Side-chain swaps in a nanobody against a ketosteroid isomerase-like protein

The target was a ketosteroid isomerase-like protein from Pseudomonadota. The binding site spanned two helical stretches, along with nearby loops and strands.

Target sequence: MTTLTMDVLNKIIDAFNAHDVDTLVDSFAEDGEFLLAAGPDIWGTRLKGKAAIREALTKRFATTPDIQWTEGKNWIIGDKALSEWRVTATQPNGDKLDLRGCDLWEFRGDKIVKKDTYYKQIVK

Starting nanobody: QVQLQESGGGLVQPGGSLRLSCAASGFTVGDPNMSWVRQAPGEGREWVSTIMPKGGYTYYADSVEGRFTIARDNVKNTLYLLMDSLKSDDTAVYYCARLAFTRSGRGQMYWGQGTQVTVSS

Co-folded model of the target and the binder:
């Protein structure tokens, strides 16, 4: 029996920071969903299934090659997790991304069923 | 220990061509994403191109697509940027970059020293 543990979650987070698309896609369930922080809907952009997730992650890492998540804290409650972090990147147009955010995770065993991402909004 | 060294920059006329090289040590250029970024005077760094590991898919910024070609030579452990139809807007210091995986599983960006490309009319 494989359950959600901190080691499972840390492996996934490390794969994000390594831009390891193969490991990341394998970490999702076949029916897994990734909800991006931005998009046209109240939930941002919904990526359903491994093919959509692979395409989006591949492009993101190609076009923002310095994106990193640091200063992380994680909590696990049963098959759910919360992670908070700082994300930094240089956007393709040169703009800097530097803000705090979080993910709400739902797992089935050690596979991600839902990764729901939120960013702090910086307002001047 | 990861090291990157760019070369091949110089002064060219508009419409000219250059080939930039990035010699790598401490890793195999085919394993990670490898990228070129550039920085013009007084500007922030601008992403130029990325080549993905394994299948070798390539991505380009809109400003250079059709004029620049990213390539790698795994035997020489070298990344290239072939630049054609150069314009004055291409004047910048060009850096190659890669993400390295640490023992803790955390990525760290490595950059070369850069090579100057100057396109003057």
């Amino acid at each position: 029996m494989t359950t959600l543990t901190m080691d499972v979650l840390n492996k996934i987070i490390d794969a994000f920071n390594a831009h390891d698309v193969d490991t990341l896609v394998d970490s999702f369930a076949e029916d897994g969903e990734f909800l991006l922080a931005a998009g046209p809907d109240i939930w941002g952009t919904r990526l359903k299934g491994k093919a959509a997730i692979r395409e989006a992650l591949t492009k993101r890492f190609a076009t923002t090659p310095d994106i990193q998540w640091t200063e992380g804290k994680n909590w696990i409650i049963g098959d759910k997790a919360l992670s908070e972090w700082r994300v930094t990147a240089t956007q393709p147009n040169g703009d800097k991304l530097d803000l705090r955010g979080c993910d709400l995770w739902e797992f089935r065993g050690d596979k991600i069923v839902k990764k729901d991402t939120y960013y702090k909004q910086i307002v001047k | 220990q990861v090291q990157l060294q760019e070369s091949g920059g110089g002064l060219v006329q508009p419409g000219g061509s250059l080939r930039l090289s990035c010699a790598a040590s401490g890793f195999t250029v085919g394993d990670p994403n490898m990228s070129w970024v550039r920085q013009a005077p007084g500007e922030g760094r601008e992403w130029v191109s990325t080549i993905m590991p394994k299948g070798g898919y390539t991505y380009y910024a809109d400003s250079v697509e059709g004029r620049f070609t990213i390539a790698r030579d795994n035997v020489k452990n070298t990344l290239y940027l072939l630049m054609d139809s150069l314009k004055s807007d291409d004047t910048a210091v060009y850096y190659c970059a890669r993400l390295a995986f640490t023992r803790s599983g955390r990525g760290q960006m490595y950059w070369g020293q850069g090579t100057q490309v100057t396109v003057s009319s």

All structures and binding effects here were model predictions, so experiments might show something different. Residues are numbered sequentially along each chain, without an antibody numbering scheme.

The first variant was Y57T+F101W. In the starting binder, Tyr57 in CDR2 had no steady target contact, while Phe101 in CDR3 rested on target Ala18. After these swaps, the binder was predicted to bind tighter and became the running best. Thr57 also stayed clear, but Trp101 covered target Asp14, Asn17 and Ala18. The broader ring may have helped, though neither swap was tested alone.

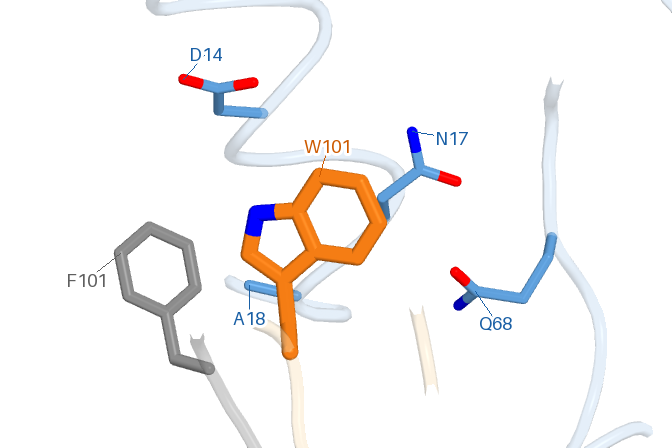
F101W beside target Asp14, Asn17, Ala18 and Gln68, with the old side chain gray, the new one orange and target residues blue. These views use one predicted model apiece and draw its polar contacts as dashes; a bond that most other predictions lack is treated as absent in the text.

Next came S35A+L99I. Binder Ser35 in CDR1 had touched target Pro65, and Leu99 in CDR3 had met target His19 and Gln68. The pair was annotated as strongly affinity-reducing in the prediction. No reliable bound structure emerged, leaving the cause unclear.

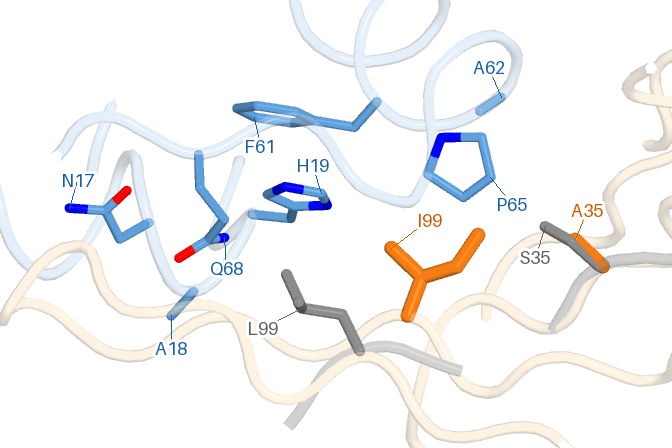
S35A+L99I overlaid on the earlier pose, near target His19, Pro65 and Gln68.

T50M+L99G replaced the same leucine along with binder Thr50 in CDR2, which had nestled against target Ala62 and hydrogen-bonded to its backbone. Owing to these swaps, the modelled complex weakened greatly. The binder could not be placed with confidence. Losing either the threonine hydroxyl or the leucine's nonpolar bulk could have been responsible.

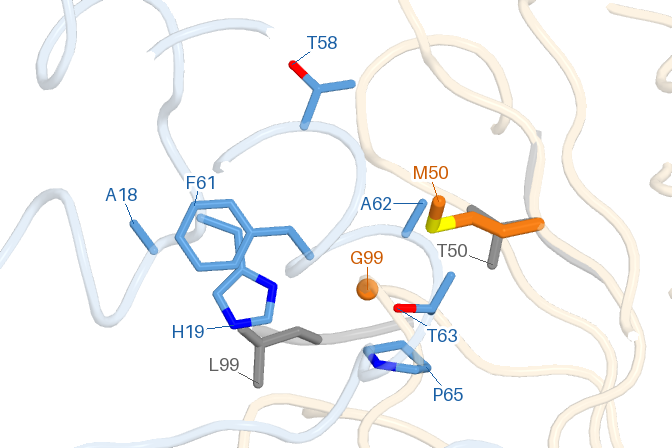
T50M+L99G overlaid on the earlier pose, near target Ala18, His19 and Ala62.

T58A changed the binder's own Thr58, a CDR2 residue with no lasting hold on the target. Think of it as a predicted upgrade to binding, and it joined the running best. Ala58 made no steady contact either, so the contacts did not explain the gain.

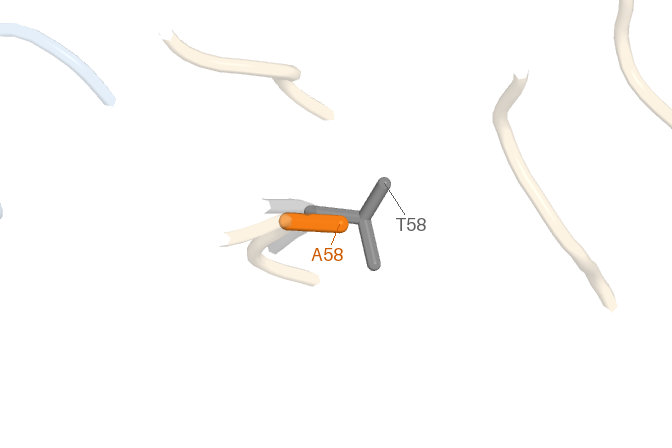
T58A in the binder, with no target residue close enough to draw.

S35D+R106S altered binder Ser35, beside target Pro65, and Arg106 in CDR3, which had leaned on target Thr70. What the pair did, basically, was sharply reduce predicted binding. Asp35 still met Pro65, while Ser106 only grazed target Gln68. Burying a charge beside proline, losing the arginine's reach, or both may have hurt.

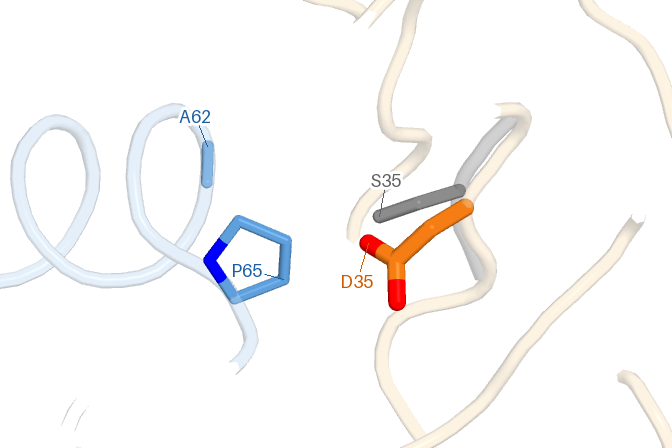
S35D beside target Ala62 and Pro65.

T50H replaced only binder Thr50, the hydrogen-bond partner of target Ala62. After this swap, the binder was expected to bind far more loosely. No dependable pose emerged, but a ring plausibly fitted poorly where a small hydroxyl side chain had reached the backbone.

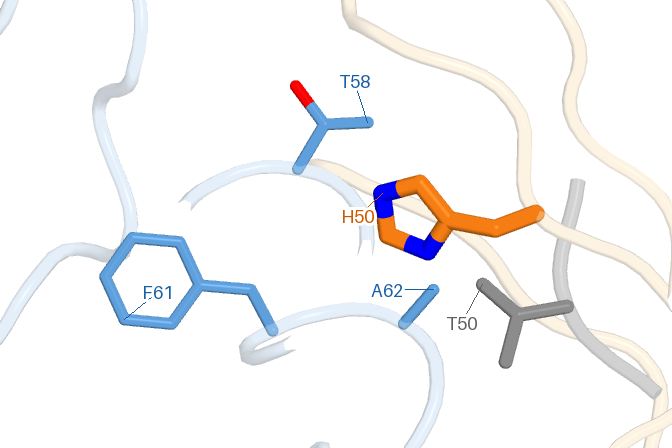
T50H near target Thr58, Phe61 and Ala62.

M52W+W101F changed binder Met52 in CDR2, which had touched target Thr58, and Trp101, which had covered target Asp14, Asn17 and Ala18. The computed verdict was strongly affinity-reducing. Trp52 reached target Val21, Thr58 and Phe61, and Phe101 kept Asn17 and Ala18. However, binder Ser35 lost target Pro65, and the binder's framework Trp47 lost its packing against Ala62 and Pro65. Extra bulk at 52 may have pried that patch apart, though its effect was not isolated.

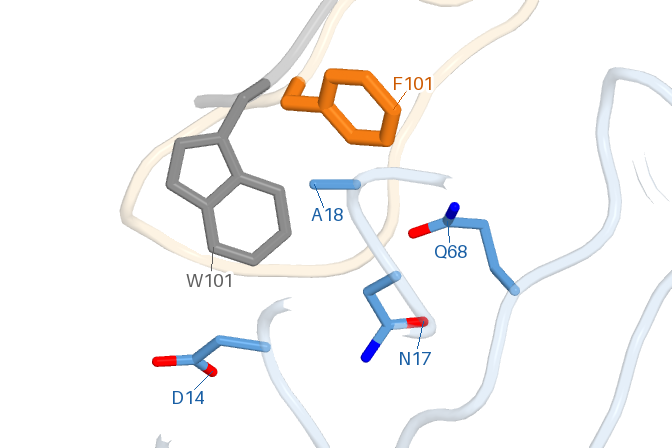
W101F near target Asp14, Asn17, Ala18 and Gln68.

L99V shortened binder Leu99, which in the running best lay against target Ala18 and His19. Owing to this one swap, the complex was predicted to weaken severely. Its bound arrangement was uncertain. Valine is also nonpolar but branches closer to the backbone, so leucine's reach and shape probably mattered.

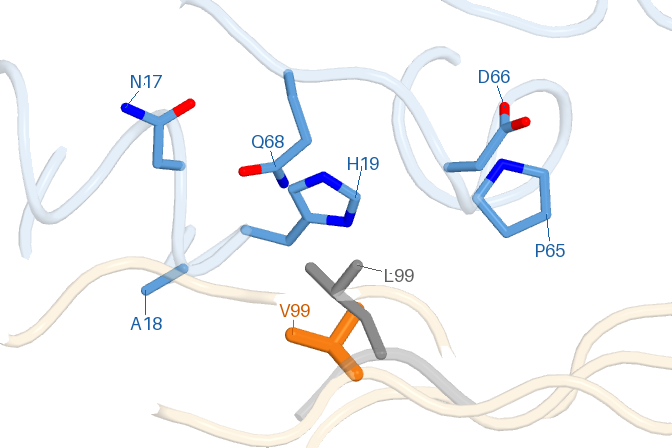
L99V near target Ala18, His19, Pro65 and Gln68.

W101R replaced the binder's ring over target Asp14, Asn17 and Ala18. It amounted to a downgrade in predicted binding. Arg101 touched only Ala18, forming no salt bridge with Asp14, and binder Tyr59 lost target Lys59. A long, charged side chain may have been a poor match for the nonpolar alanine.

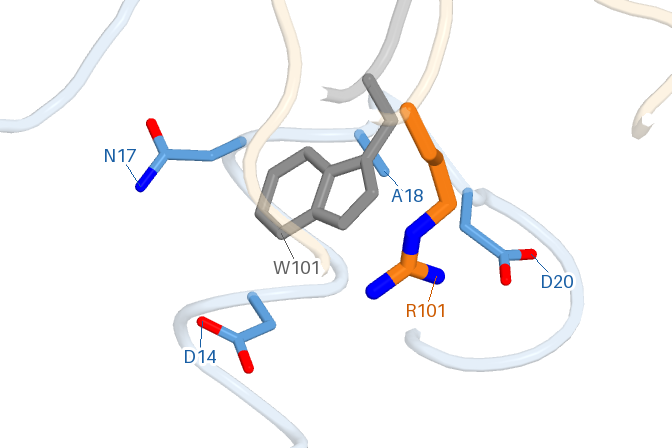
W101R near target Asp14, Asn17, Ala18 and Asp20.

N33L+T50Q changed binder Asn33 in CDR1, which had brushed target Phe61, and Thr50, bonded to target Ala62. What these swaps did was cut predicted binding steeply. The model gave no trustworthy placement. Glutamine may have been too long to reproduce threonine's bond, although Leu33 could also have contributed.

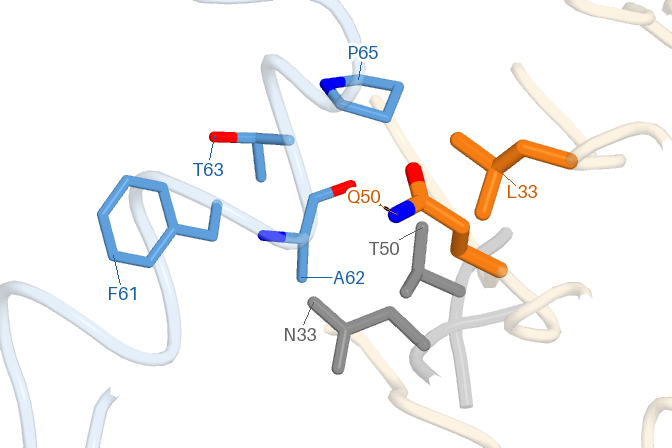
N33L+T50Q near target Phe61, Ala62, Thr63 and Pro65.

M52Q+L99V altered binder Met52, next to target Thr58, and Leu99, next to target Ala18 and His19. After both swaps, the binder was predicted to hold on much more loosely. Its position was unresolved. Valine alone had already been costly, so this said little about Gln52.

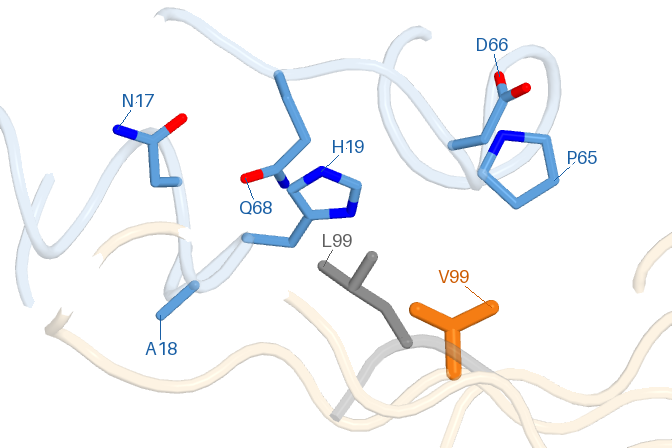
L99V among target Asn17, Ala18, His19 and Asp66.

W101A+S104R removed the binder's ring from target Asp14, Asn17 and Ala18 and replaced Ser104, a CDR3 residue without a steady contact. The prediction marked the pair as affinity-enhancing, and both swaps entered the running best. Ala101 only skimmed Ala18, and Arg104 just reached Asp14. Attraction between arginine and aspartate might have helped, but such light contacts did not settle the reason. A large ring at 101 was apparently dispensable in this setting.

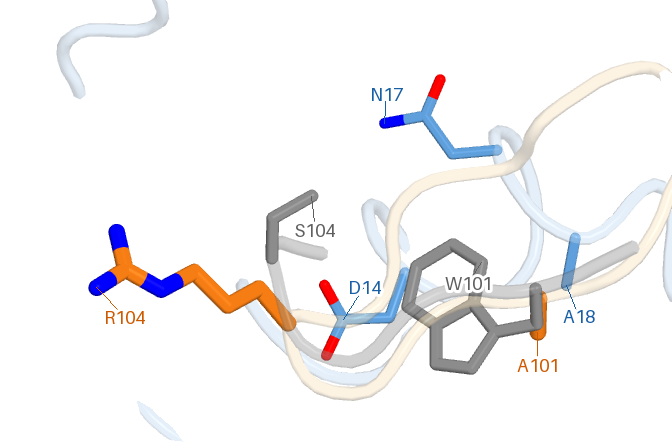
W101A+S104R beside target Asp14, Asn17 and Ala18.

L99R+G105H changed binder Leu99, on target Ala18 and His19, and Gly105 in CDR3, which had lightly touched target Asp14 and Asn17. Owing to the pair, the modelled complex became far weaker. His105 settled against Asp14 and Asn17, but Arg99 kept only His19, and binder Trp47 lost both its hydrogen bond and its packing with target Ala62. The larger residues may have disturbed how the binder sat.

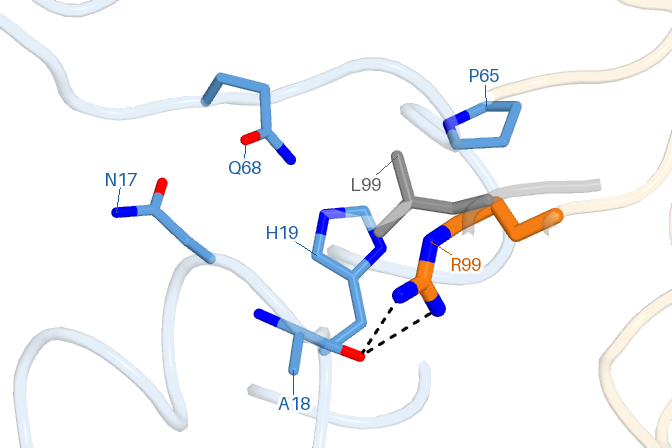
L99R near target Asn17, Ala18, His19 and Gln68.

L99Y+A101W put rings in place of binder Leu99, against target Ala18 and His19, and Ala101, at the edge of Ala18. Think of this as a major downgrade in computed binding. Tyr99 contacted target Asn17, Ala18, His19 and Gln68, hydrogen-bonding to Gln68 and the Asn17 backbone, while Trp101 rested on Ala18. Yet binder Trp47 lost its packing against target Ala62, suggesting that local gains came at the expense of the wider fit.

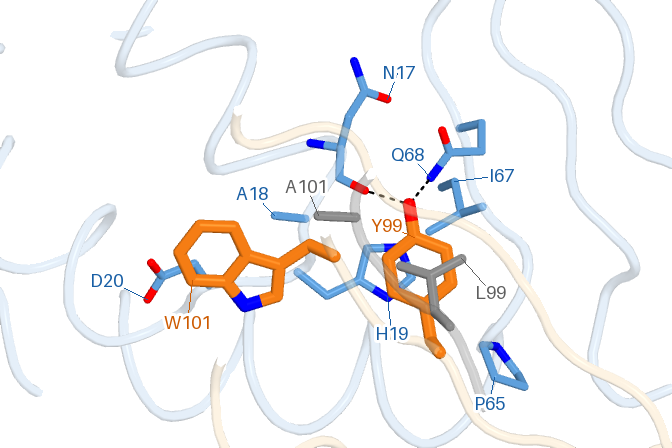
L99Y+A101W near target Asn17, Ala18, His19 and Gln68.

L99P+G107R replaced the same leucine and binder Gly107 in CDR3, whose backbone had hydrogen-bonded to target Gln68 and the backbone of target Asn17. Basically, the swaps reduced predicted binding drastically. Pro99 only brushed target His19 and Pro65, and Arg107 found no steady partner. The binder shifted, breaking its Trp47 backbone bond to target Pro92 and its Tyr59 contact with target Lys59. Adding proline and removing glycine both restrict a backbone, so either may have reshaped the loop.

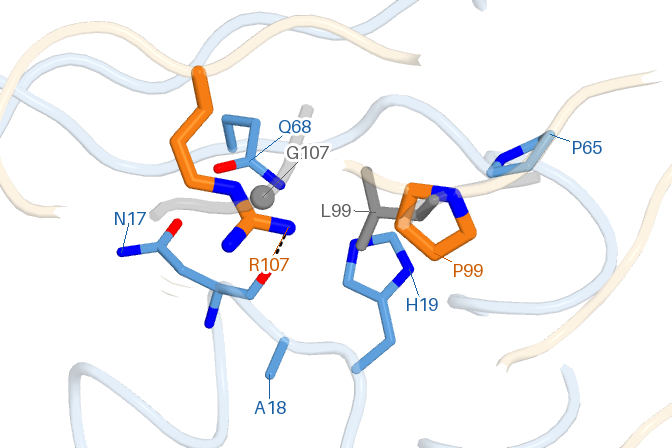
L99P+G107R near target Asn17, His19, Pro65 and Gln68.

The best design overall carried Y57T+T58A+F101A+S104R relative to the start. It was predicted to bind far better, with a confidently modelled interface.

Final sequence: QVQLQESGGGLVQPGGSLRLSCAASGFTVGDPNMSWVRQAPGEGREWVSTIMPKGGTAYYADSVEGRFTIARDNVKNTLYLLMDSLKSDDTAVYYCARLAATRRGRGQMYWGQGTQVTVSS

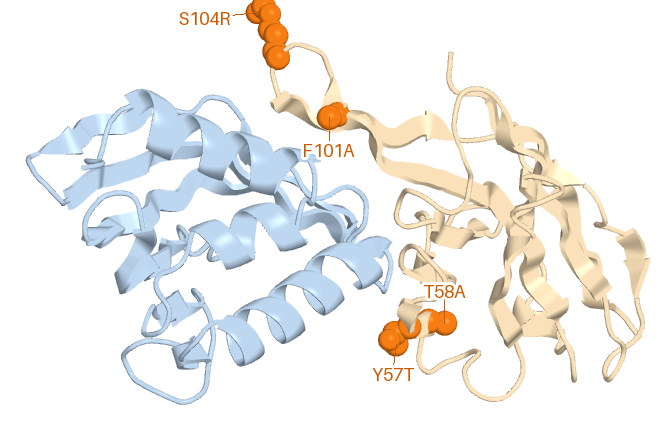
The final complex, with the target pale blue, the binder pale orange and side chains that differ from the start as orange spheres.

The predictions favored a binder that gripped the region around target Ala62. Binder Trp47 supplied a broad ring against target Ala62, Thr63, Pro65 and Pro92, and both it and the small, hydroxyl-bearing Thr50 hydrogen-bonded to the Ala62 backbone. Around them, the binder's flexible Met52 and aromatic Tyr59 covered target Thr58, and its Met109 lay against target Pro65 and Asp66.

In CDR3, they favored leucine at 99 against target Ala18 and His19, and retained a long arginine at 106 on target Thr70 and glycine at 107 for backbone hydrogen bonds. A small residue at 101 did well when paired with arginine at 104. They argued against replacing binder Thr50 or Leu99, against arginine at 101, and against added bulk that made new contacts while loosening those of Trp47.